User: The target is the POTRA domain of cell division protein FtsQ from Zymomonas mobilis subsp. mobilis.

Target sequence: FSVRHVEIVGLHHMDRQAIYDIASTQQNLAMPLVDLNAIRDRLLRFGWIEDARVSRRWPDTLVVDIVER

Starting antibody Fv, each chain numbered sequentially: VH: QVQLVQSGAEVKKPGASVKVSCKASGYTFLDYNINWMRQAPGQGLEWMGWIVPMKRLTTYADKFQGRVTFTLDTSISTAYMELSRLRSDDTAVYYCARDVLKGSKEYLDYWGQGTLVTVSS VL: DVVMTQSPLSLPVTLGQPASISCRSSQSLLTGLGNNLLHWYLQKPGQSPQLLIYLGSNRFSGVPDRFSGSGSGTDFTLKISRVEAEDVGVYYCMQDLYEPFTFGQGTKLEIK

Predicted structure:
């Protein structure tokens, strides 16, 4: 299955579209080929993001769980 | 005016370490990330990694992992890059640059003047 | 790693004539919000790199309008409509979408 959906949780202040944009570079890849650490590392470049988790929810969804500072 | 001023040129022996400073002015230091690059003589540019001043988080390019350390002194708005176990192929000009990150947009806008590090064989 | 390939590597140009530099990336640099994380730098002799064009097509502050950037995804072009003596130096394209951030090999622009 390809990545079809991105689910974002934990945002209060940051633009949801900015987070979606970062994850969207992995859209349409096969789920096992997605580089979750690359997405996480890019998210952590934002000073306002304390922590991030990126996980697979089979069959076609990436879950991006954000902790804001 | 945004300005990044780096420390002066250094000459080192193989096996030594070097620490390059990058003093920022004209902006709020904690609000922008700092990237480090290098350029060997007559060669192109190579990215070494970044540091997030607000949370002191670092990332290093794989080829430098284990030899490079980025640190900060936020009281004087200064970033540092330390490279250890120097080799002759570490001879290069080292640059810091400010990272503009706005929503989904990112780019390096202002660069330091560069610091020549020469490693004698 | 994303490979950035510039063409040509050497570009002799007559003063007042146009110049064009190509940059291709091994992966798309276009984000889902329509931004290309591709930037152009000029390194004049003896100087640090300076930003010319960011996000594919935006001129940075103070950059003359004879410089323009175009392209999307994997193919990008920097154009100089009329080359001036101050334009001499090495031009680099750079991507910051994927780590490690990578640069093209550089294009050395010279006045013939």
């Amino acid at each position: 299955f390809s990545v079809r959906h991105v689910e974002i949780v934990g945002l209060h202040h940051m633009d949801r579209q900015a987070i979606y944009d970062i994850a969207s570079t992995q859209q349409n890849l096969a789920m096992p080929l997605v580089d979750l650490n690359a997405i996480r590392d890019r998210l952590l470049r934002f000073g306002w993001i304390e922590d991030a988790r990126v996980s697979r929810r089979w069959p076609d969804t990436l879950v991006v769980d954000i902790v804001e500072r | 005016q945004v300005q990044l001023v780096q420390s002066g040129a250094e000459v080192k022996k193989p096996g030594a370490s070097v620490k390059v400073s990058c003093k920022a002015s004209g902006y709020t230091f904690l609000d922008y990330n700092i990237n480090w690059m290098r350029q060997a003589p007559g060669q192109g540019l190579e990215w070494m990694g970044w540091i997030v001043p607000m949370k002191r988080l670092t990332t290093y390019a794989d080829k430098f992992q284990g030899r490079v350390t980025f640190t900060l002194d936020t009281s004087i708005s200064t970033a540092y890059m330390e490279l250890s176990r120097l080799r002759s192929d570490d001879t290069a000009v080292y640059y810091c640059a400010r990272d503009v990150l706005k929503g989904s947009k990112e780019y390096l806008d202002y660069w330091g003047q560069g610091t020549l590090v020469t490693v004698s064989s | 790693d994303v490979v950035m390939t510039q063409s040509p590597l050497s570009l002799p140009v007559t003063l007042g004539q146009p110049a064009s530099i190509s940059c291709r990336s091994s992966q798309s640099l276009l984000t889902g919000l329509g931004n290309n994380l591709l930037h152009w730098y000029l390194q004049k002799p003896g100087q640090s790199p300076q930003l010319l064009i960011y996000l594919g097509s935006n001129r940075f502050s103070g950059v003359p309008d004879r410089f323009s950037g175009s392209g999307s995804g994997t193919d990008f072009t920097l154009k100089i409509s009329r080359v001036e003596a101050e334009d001499v130096g090495v031009y680099y394209c750079m991507q910051d979408l994927y780590e490690p951030f990578t640069f093209g090999q550089g294009t050395k622009l010279e006045i013939k």

Expert: All structures and binding effects discussed here are computed predictions, not measurements.

User: What does valine in place of heavy Leu101 do?

Expert: It ranks lower, so the starting antibody remains the working design. Neither version docks reliably, leaving no contacts to explain why.

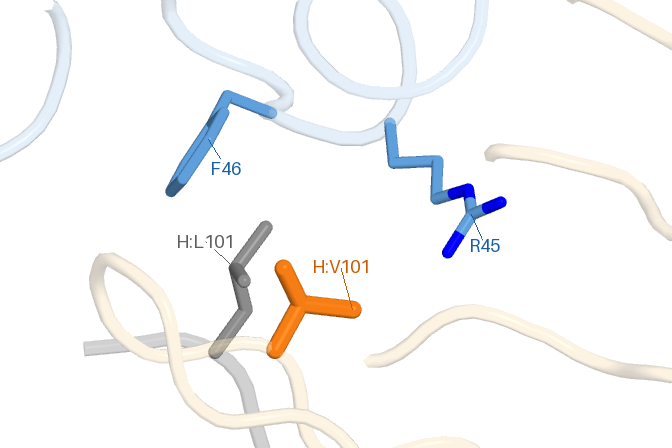
Valine (orange) in place of heavy Leu101 (gray), with target Arg45 and Phe46 (blue). Dashes in these pictures mark polar contacts in a single prediction; the text counts only contacts that most of the models share.

User: And arginine in place of heavy Leu57?

Expert: This mutant ranks higher and becomes the working design. The antibody now has a defined placement, with this CDR-H2 arginine resting against target Leu44 and hydrogen-bonding to the backbone of Leu44, Ile49 and Glu50. Its guanidinium probably satisfies exposed carbonyls, which leucine cannot do.

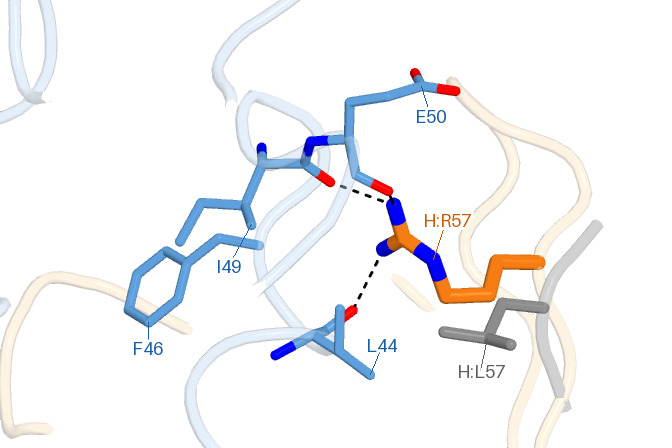
Arginine in place of heavy Leu57, with target Leu44, Phe46, Ile49 and Glu50.

User: What about phenylalanine in place of light Leu37?

Expert: It ranks about level and is not kept. In CDR-L1, leucine only grazes target Arg42, while the ring packs against it. Hydrogen bonds to target Asp21 disappear elsewhere, perhaps offsetting that gain.

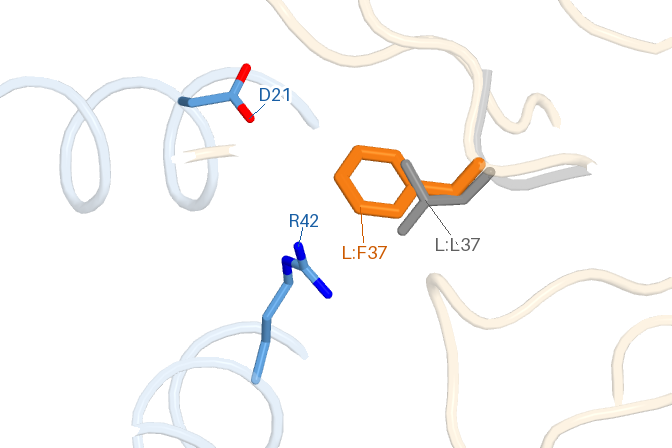
Phenylalanine in place of light Leu37, with target Asp21 and Arg42.

User: Glutamine in place of heavy Glu106?

Expert: Predicted binding is essentially unchanged, so glutamate stays. This CDR-H3 residue still lies against target Arg45, with a hydrogen bond replacing the salt bridge. The charge seems dispensable in this design.

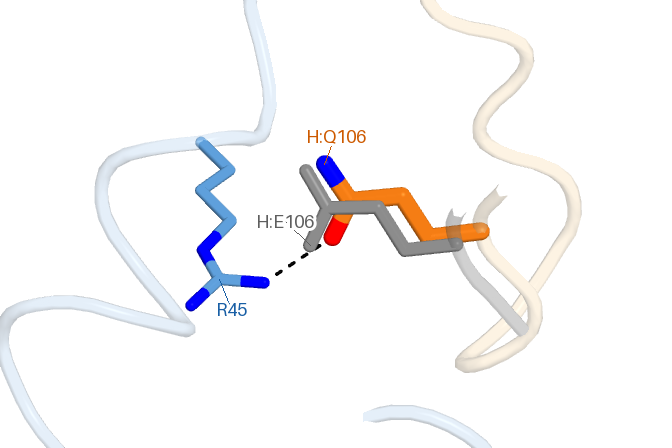
Glutamine in place of heavy Glu106, with target Arg45.

User: How does tyrosine in place of heavy Lys55 fare?

Expert: It ranks far worse. The CDR-H2 lysine forms a salt bridge with target Glu50 and touches Gly47 and Arg69. With tyrosine no reliable placement emerges, plausibly through lost charge and added bulk.

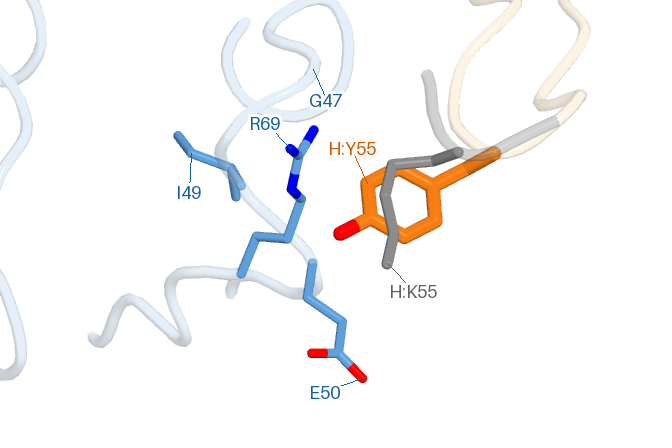
Tyrosine in place of heavy Lys55, with target Gly47, Glu50 and Arg69.

User: Alanine in place of heavy Leu101?

Expert: It comes out about even and is set aside. In CDR-H3, leucine covers target Arg45 and Phe46. With alanine the antibody shifts, keeping Arg45 and adding a backbone hydrogen bond to target Gly47, which may compensate.

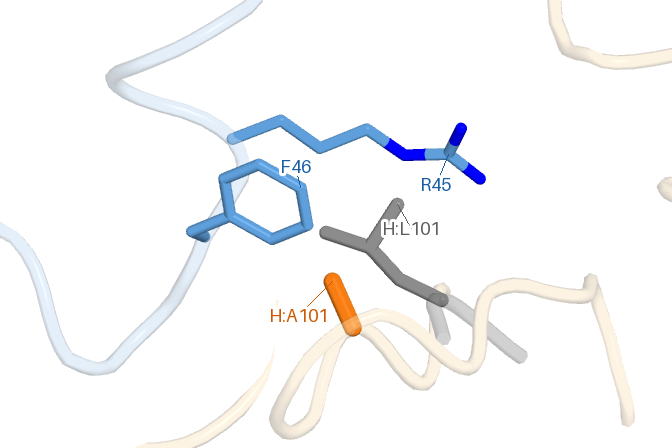
Alanine in place of heavy Leu101, with target Arg45 and Phe46.

User: What about combining valine in place of heavy Leu101, serine in place of light Thr31, phenylalanine in place of light Leu37 and serine in place of light Glu99?

Expert: This mutant ranks far higher, and all four changes enter the working design. Heavy Val101 retains leucine's contacts with target Arg45 and Phe46. Where their predecessors hardly reach the target, light Ser31 hydrogen-bonds to its Asp21, and light Phe37 lies along its helix at Asp21, Ile22 and Thr25. Light Ser99 gives up a salt bridge to target Arg45 but removes a negative charge near target Asp41. Neither the valine nor the phenylalanine helps alone in earlier designs, and this comparison cannot apportion the credit.

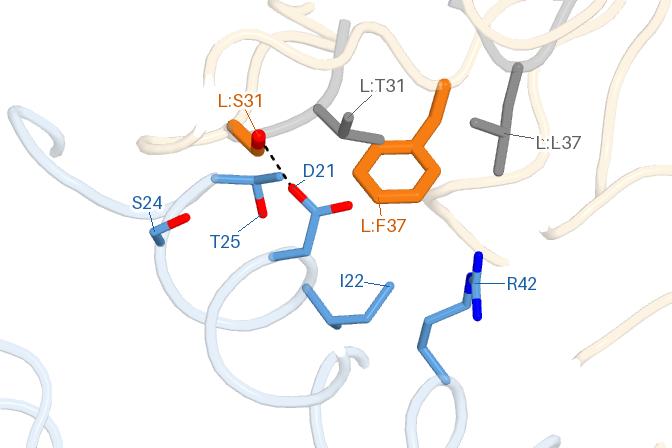
Serine in place of light Thr31 and phenylalanine in place of light Leu37, with target Asp21, Ile22 and Thr25.

User: Lysine in place of heavy Met54?

Expert: It is predicted to impair binding greatly. Both CDR-H2 side chains lean on target Arg69, but lysine brings a positive charge that probably repels it.

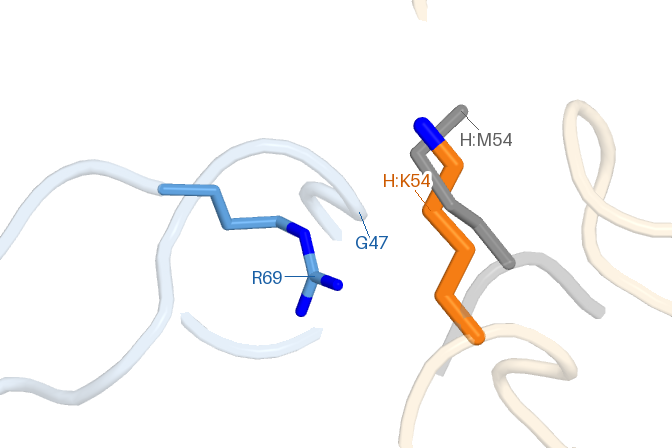
Lysine in place of heavy Met54, with target Gly47 and Arg69.

User: And arginine in place of heavy Val101?

Expert: It comes out far behind in the prediction. Valine fits against target Arg45 and Phe46, whereas the mutant has no dependable placement. A long cation probably suits neither the space nor the neighbouring charge.

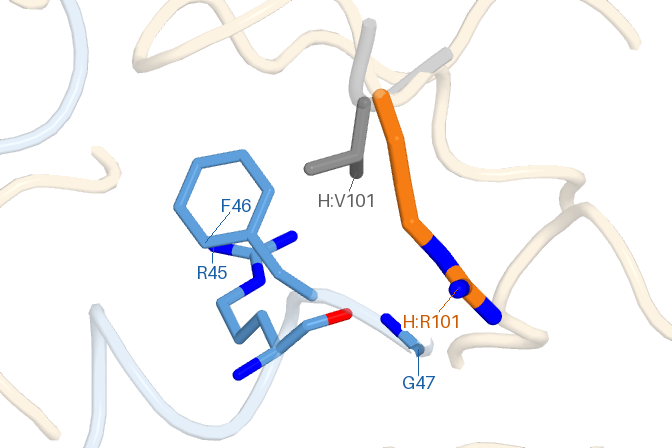
Arginine in place of heavy Val101, with target Arg45, Phe46 and Gly47.

User: Glutamine in place of light Leu97?

Expert: This ranks far lower. The CDR-L3 leucine sits against target Thr25; glutamine keeps that contact and adds hydrogen bonds to target Thr25, Arg42 and the Ile22 backbone. The contacts don't explain the drop, though burying an amide may cost more than those bonds return.

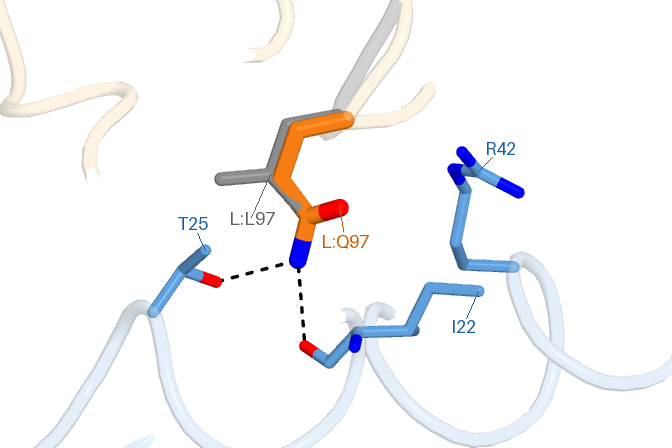
Glutamine in place of light Leu97, with target Ile22, Thr25 and Arg42.

User: What does tyrosine in place of light Phe37 do?

Expert: It ranks far worse. The ring still meets target Asp21 and Ile22 and gains a hydrogen bond to Asp21, but loses Thr25. Accommodating the hydroxyl may disturb its fit along the helix.

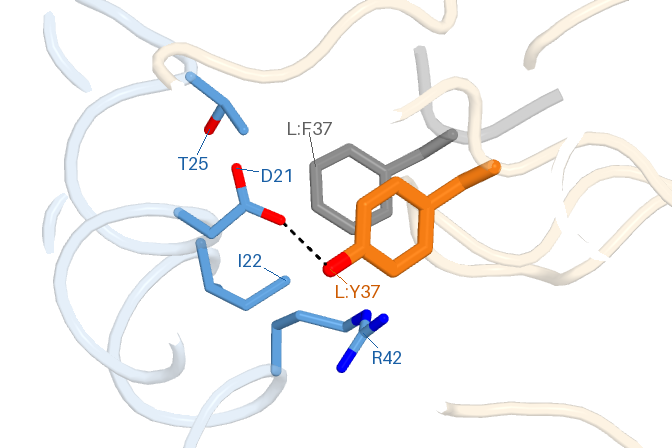
Tyrosine in place of light Phe37, with target Asp21, Ile22 and Thr25.

User: Leucine in place of heavy Arg57?

Expert: The reversion is predicted to impair binding sharply. Leucine still touches target Leu44 but cannot bond to the backbone of Leu44, Phe46 and Ile49. Heavy Lys55 takes over some of that bonding while losing its salt bridge to target Glu50. This supports arginine's role as an anchor.

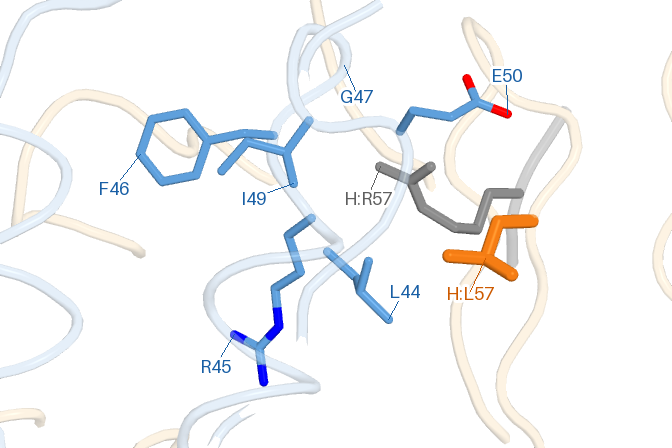
Leucine in place of heavy Arg57, with target Leu44, Phe46, Ile49 and Glu50.

User: Threonine in place of light Ser31?

Expert: It ranks lower, suggesting that serine contributes to the earlier combined gain. Both residues touch and hydrogen-bond to target Asp21. The extra methyl may nudge the neighbours, since light Phe37 loses target Thr25 and light Tyr98 loses its bond to target Gln26.

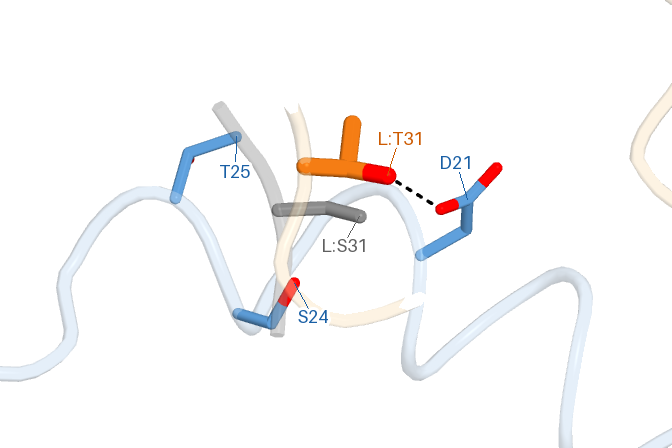
Threonine in place of light Ser31, with target Asp21, Ser24 and Thr25.

User: Serine in place of light Leu30?

Expert: This comes out ahead in the prediction and joins the working design. Either CDR-L1 residue only brushes target Thr25, so the contacts leave the gain unexplained.

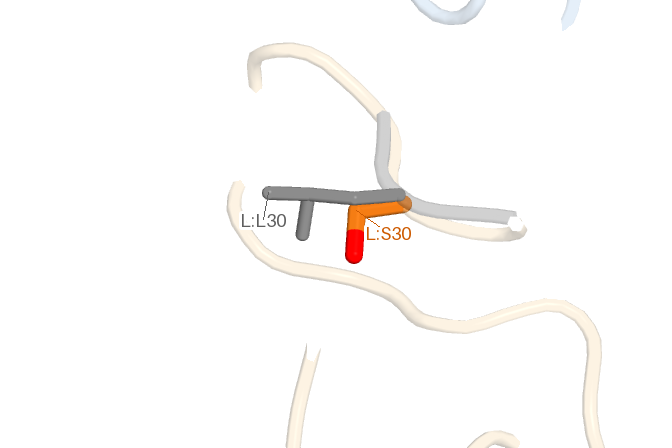
Serine in place of light Leu30, with no target residue near enough to show.

User: What about asparagine in place of heavy Val101, together with leucine in place of light Ser30, threonine in place of light Ser31 and asparagine in place of light Asp96?

Expert: The mutant ranks far lower and no longer docks reliably. It undoes two favorable serines, puts a polar group where valine meets target Phe46, and neutralizes light Asp96, a salt-bridge partner of target Arg45. Any of these could contribute.

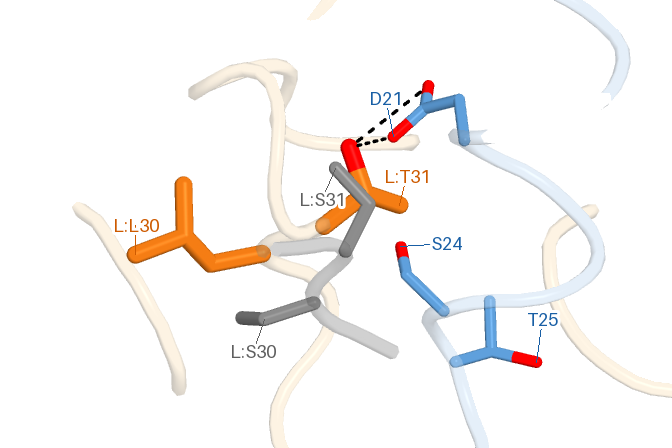
Threonine in place of light Ser31 and leucine in place of light Ser30, with target Asp21, Ser24 and Thr25.

User: Glutamate in place of heavy Asp99?

Expert: It ranks worse. The CDR-H3 salt bridge to target Arg45 survives, but heavy Val101 loses contact with that arginine and heavy Trp50 with target Leu44. The longer side chain may upset the surrounding fit.

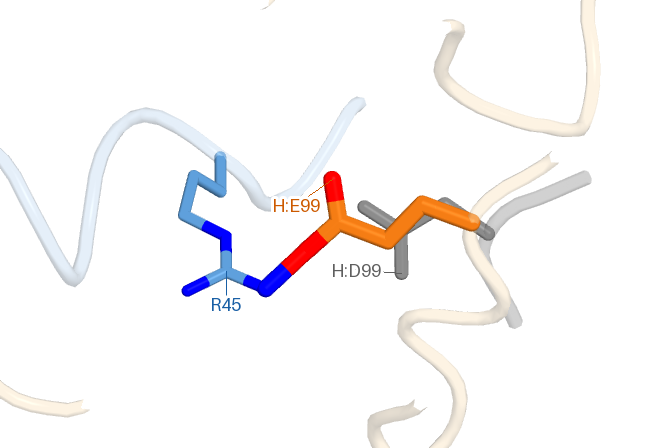
Glutamate in place of heavy Asp99, with target Arg45.

User: And asparagine in place of heavy Val101, with threonine in place of heavy Ser104, valine in place of light Ser30 and threonine in place of light Asn36?

Expert: Together they come out far behind in the prediction. Heavy Asn101 keeps target Phe46 but trades packing against Arg45 for a bond to its backbone. Heavy Thr104 gains contact with target Ala18, while both light positions remain largely out of reach. Losing heavy Val101 or light Ser30 may matter, but neither is isolated.

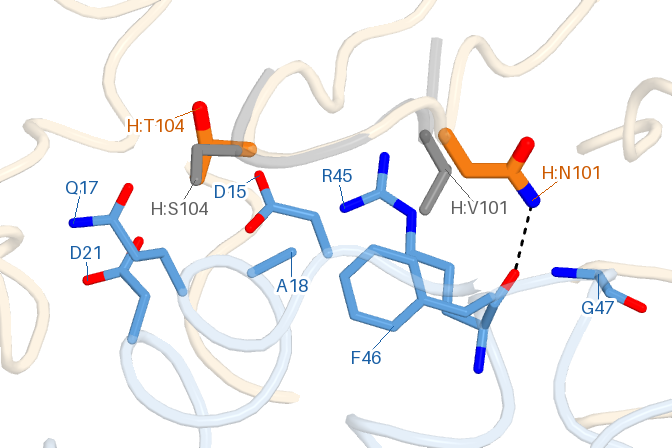
Asparagine in place of heavy Val101 and threonine in place of heavy Ser104, with target Ala18, Arg45 and Phe46.

User: Histidine in place of heavy Lys55?

Expert: It is predicted to impair binding, so lysine stays. Histidine hydrogen-bonds to target Glu50, Arg69 and the backbone of Gly47 and Ile49, but forfeits the Glu50 salt bridge. As with tyrosine, the missing charge is a likely cause.

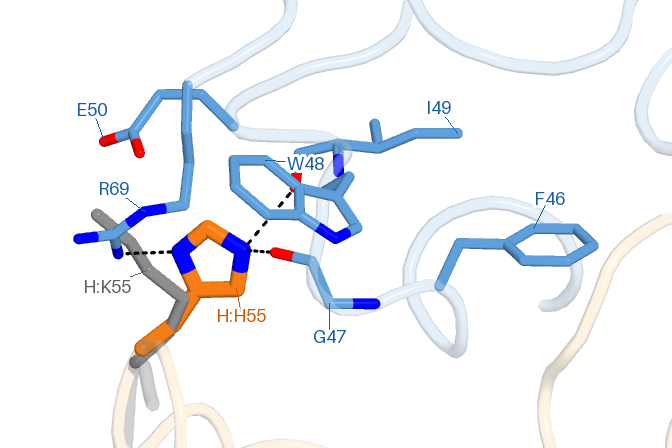
Histidine in place of heavy Lys55, with target Gly47, Ile49, Glu50 and Arg69.

User: Which design ranks best overall?

Expert: The working design with heavy Arg57 and Val101 and light Ser30, Ser31, Phe37 and Ser99. It ranks far above the start and has a confidently predicted interface.

Its sequence: VH: QVQLVQSGAEVKKPGASVKVSCKASGYTFLDYNINWMRQAPGQGLEWMGWIVPMKRRTTYADKFQGRVTFTLDTSISTAYMELSRLRSDDTAVYYCARDVVKGSKEYLDYWGQGTLVTVSS VL: DVVMTQSPLSLPVTLGQPASISCRSSQSLSSGLGNNFLHWYLQKPGQSPQLLIYLGSNRFSGVPDRFSGSGSGTDFTLKISRVEAEDVGVYYCMQDLYSPFTFGQGTKLEIK

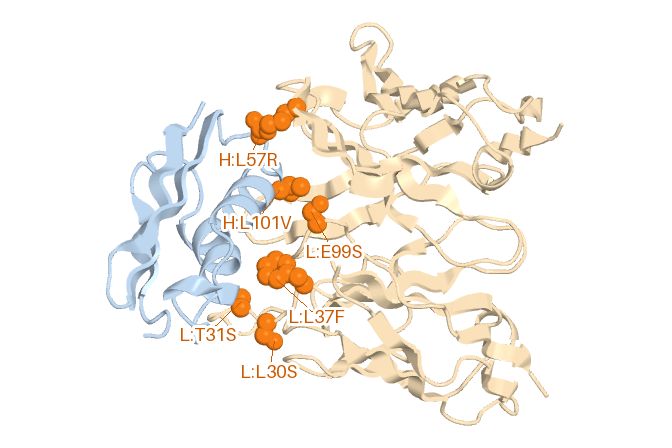
The final complex, with the target pale blue, the antibody pale orange and changed side chains as orange spheres.

User: What does this target want from a binder?

Expert: The predictions favor surrounding target Arg45 with short acids, heavy Asp99 and light Asp96, and nonpolar side chains, heavy Trp50, Val52 and Val101 and light Phe101. Nearby, they favor heavy Arg57 donating hydrogen bonds to the target backbone, heavy Lys55 pairing with target Glu50, and uncharged heavy Met54 against target Arg69.

Along the target helix from Asp21 to Thr25, they favor small, polar light Ser31 and hydrophobic light Phe37 and Leu97, with serine at peripheral light position 30.

They disfavor positive charge at heavy 54 or 101, losing it at heavy 55 or 57, extra bulk at light 31 or heavy 99, and added polarity at light 37 or 97, even when it brings new hydrogen bonds.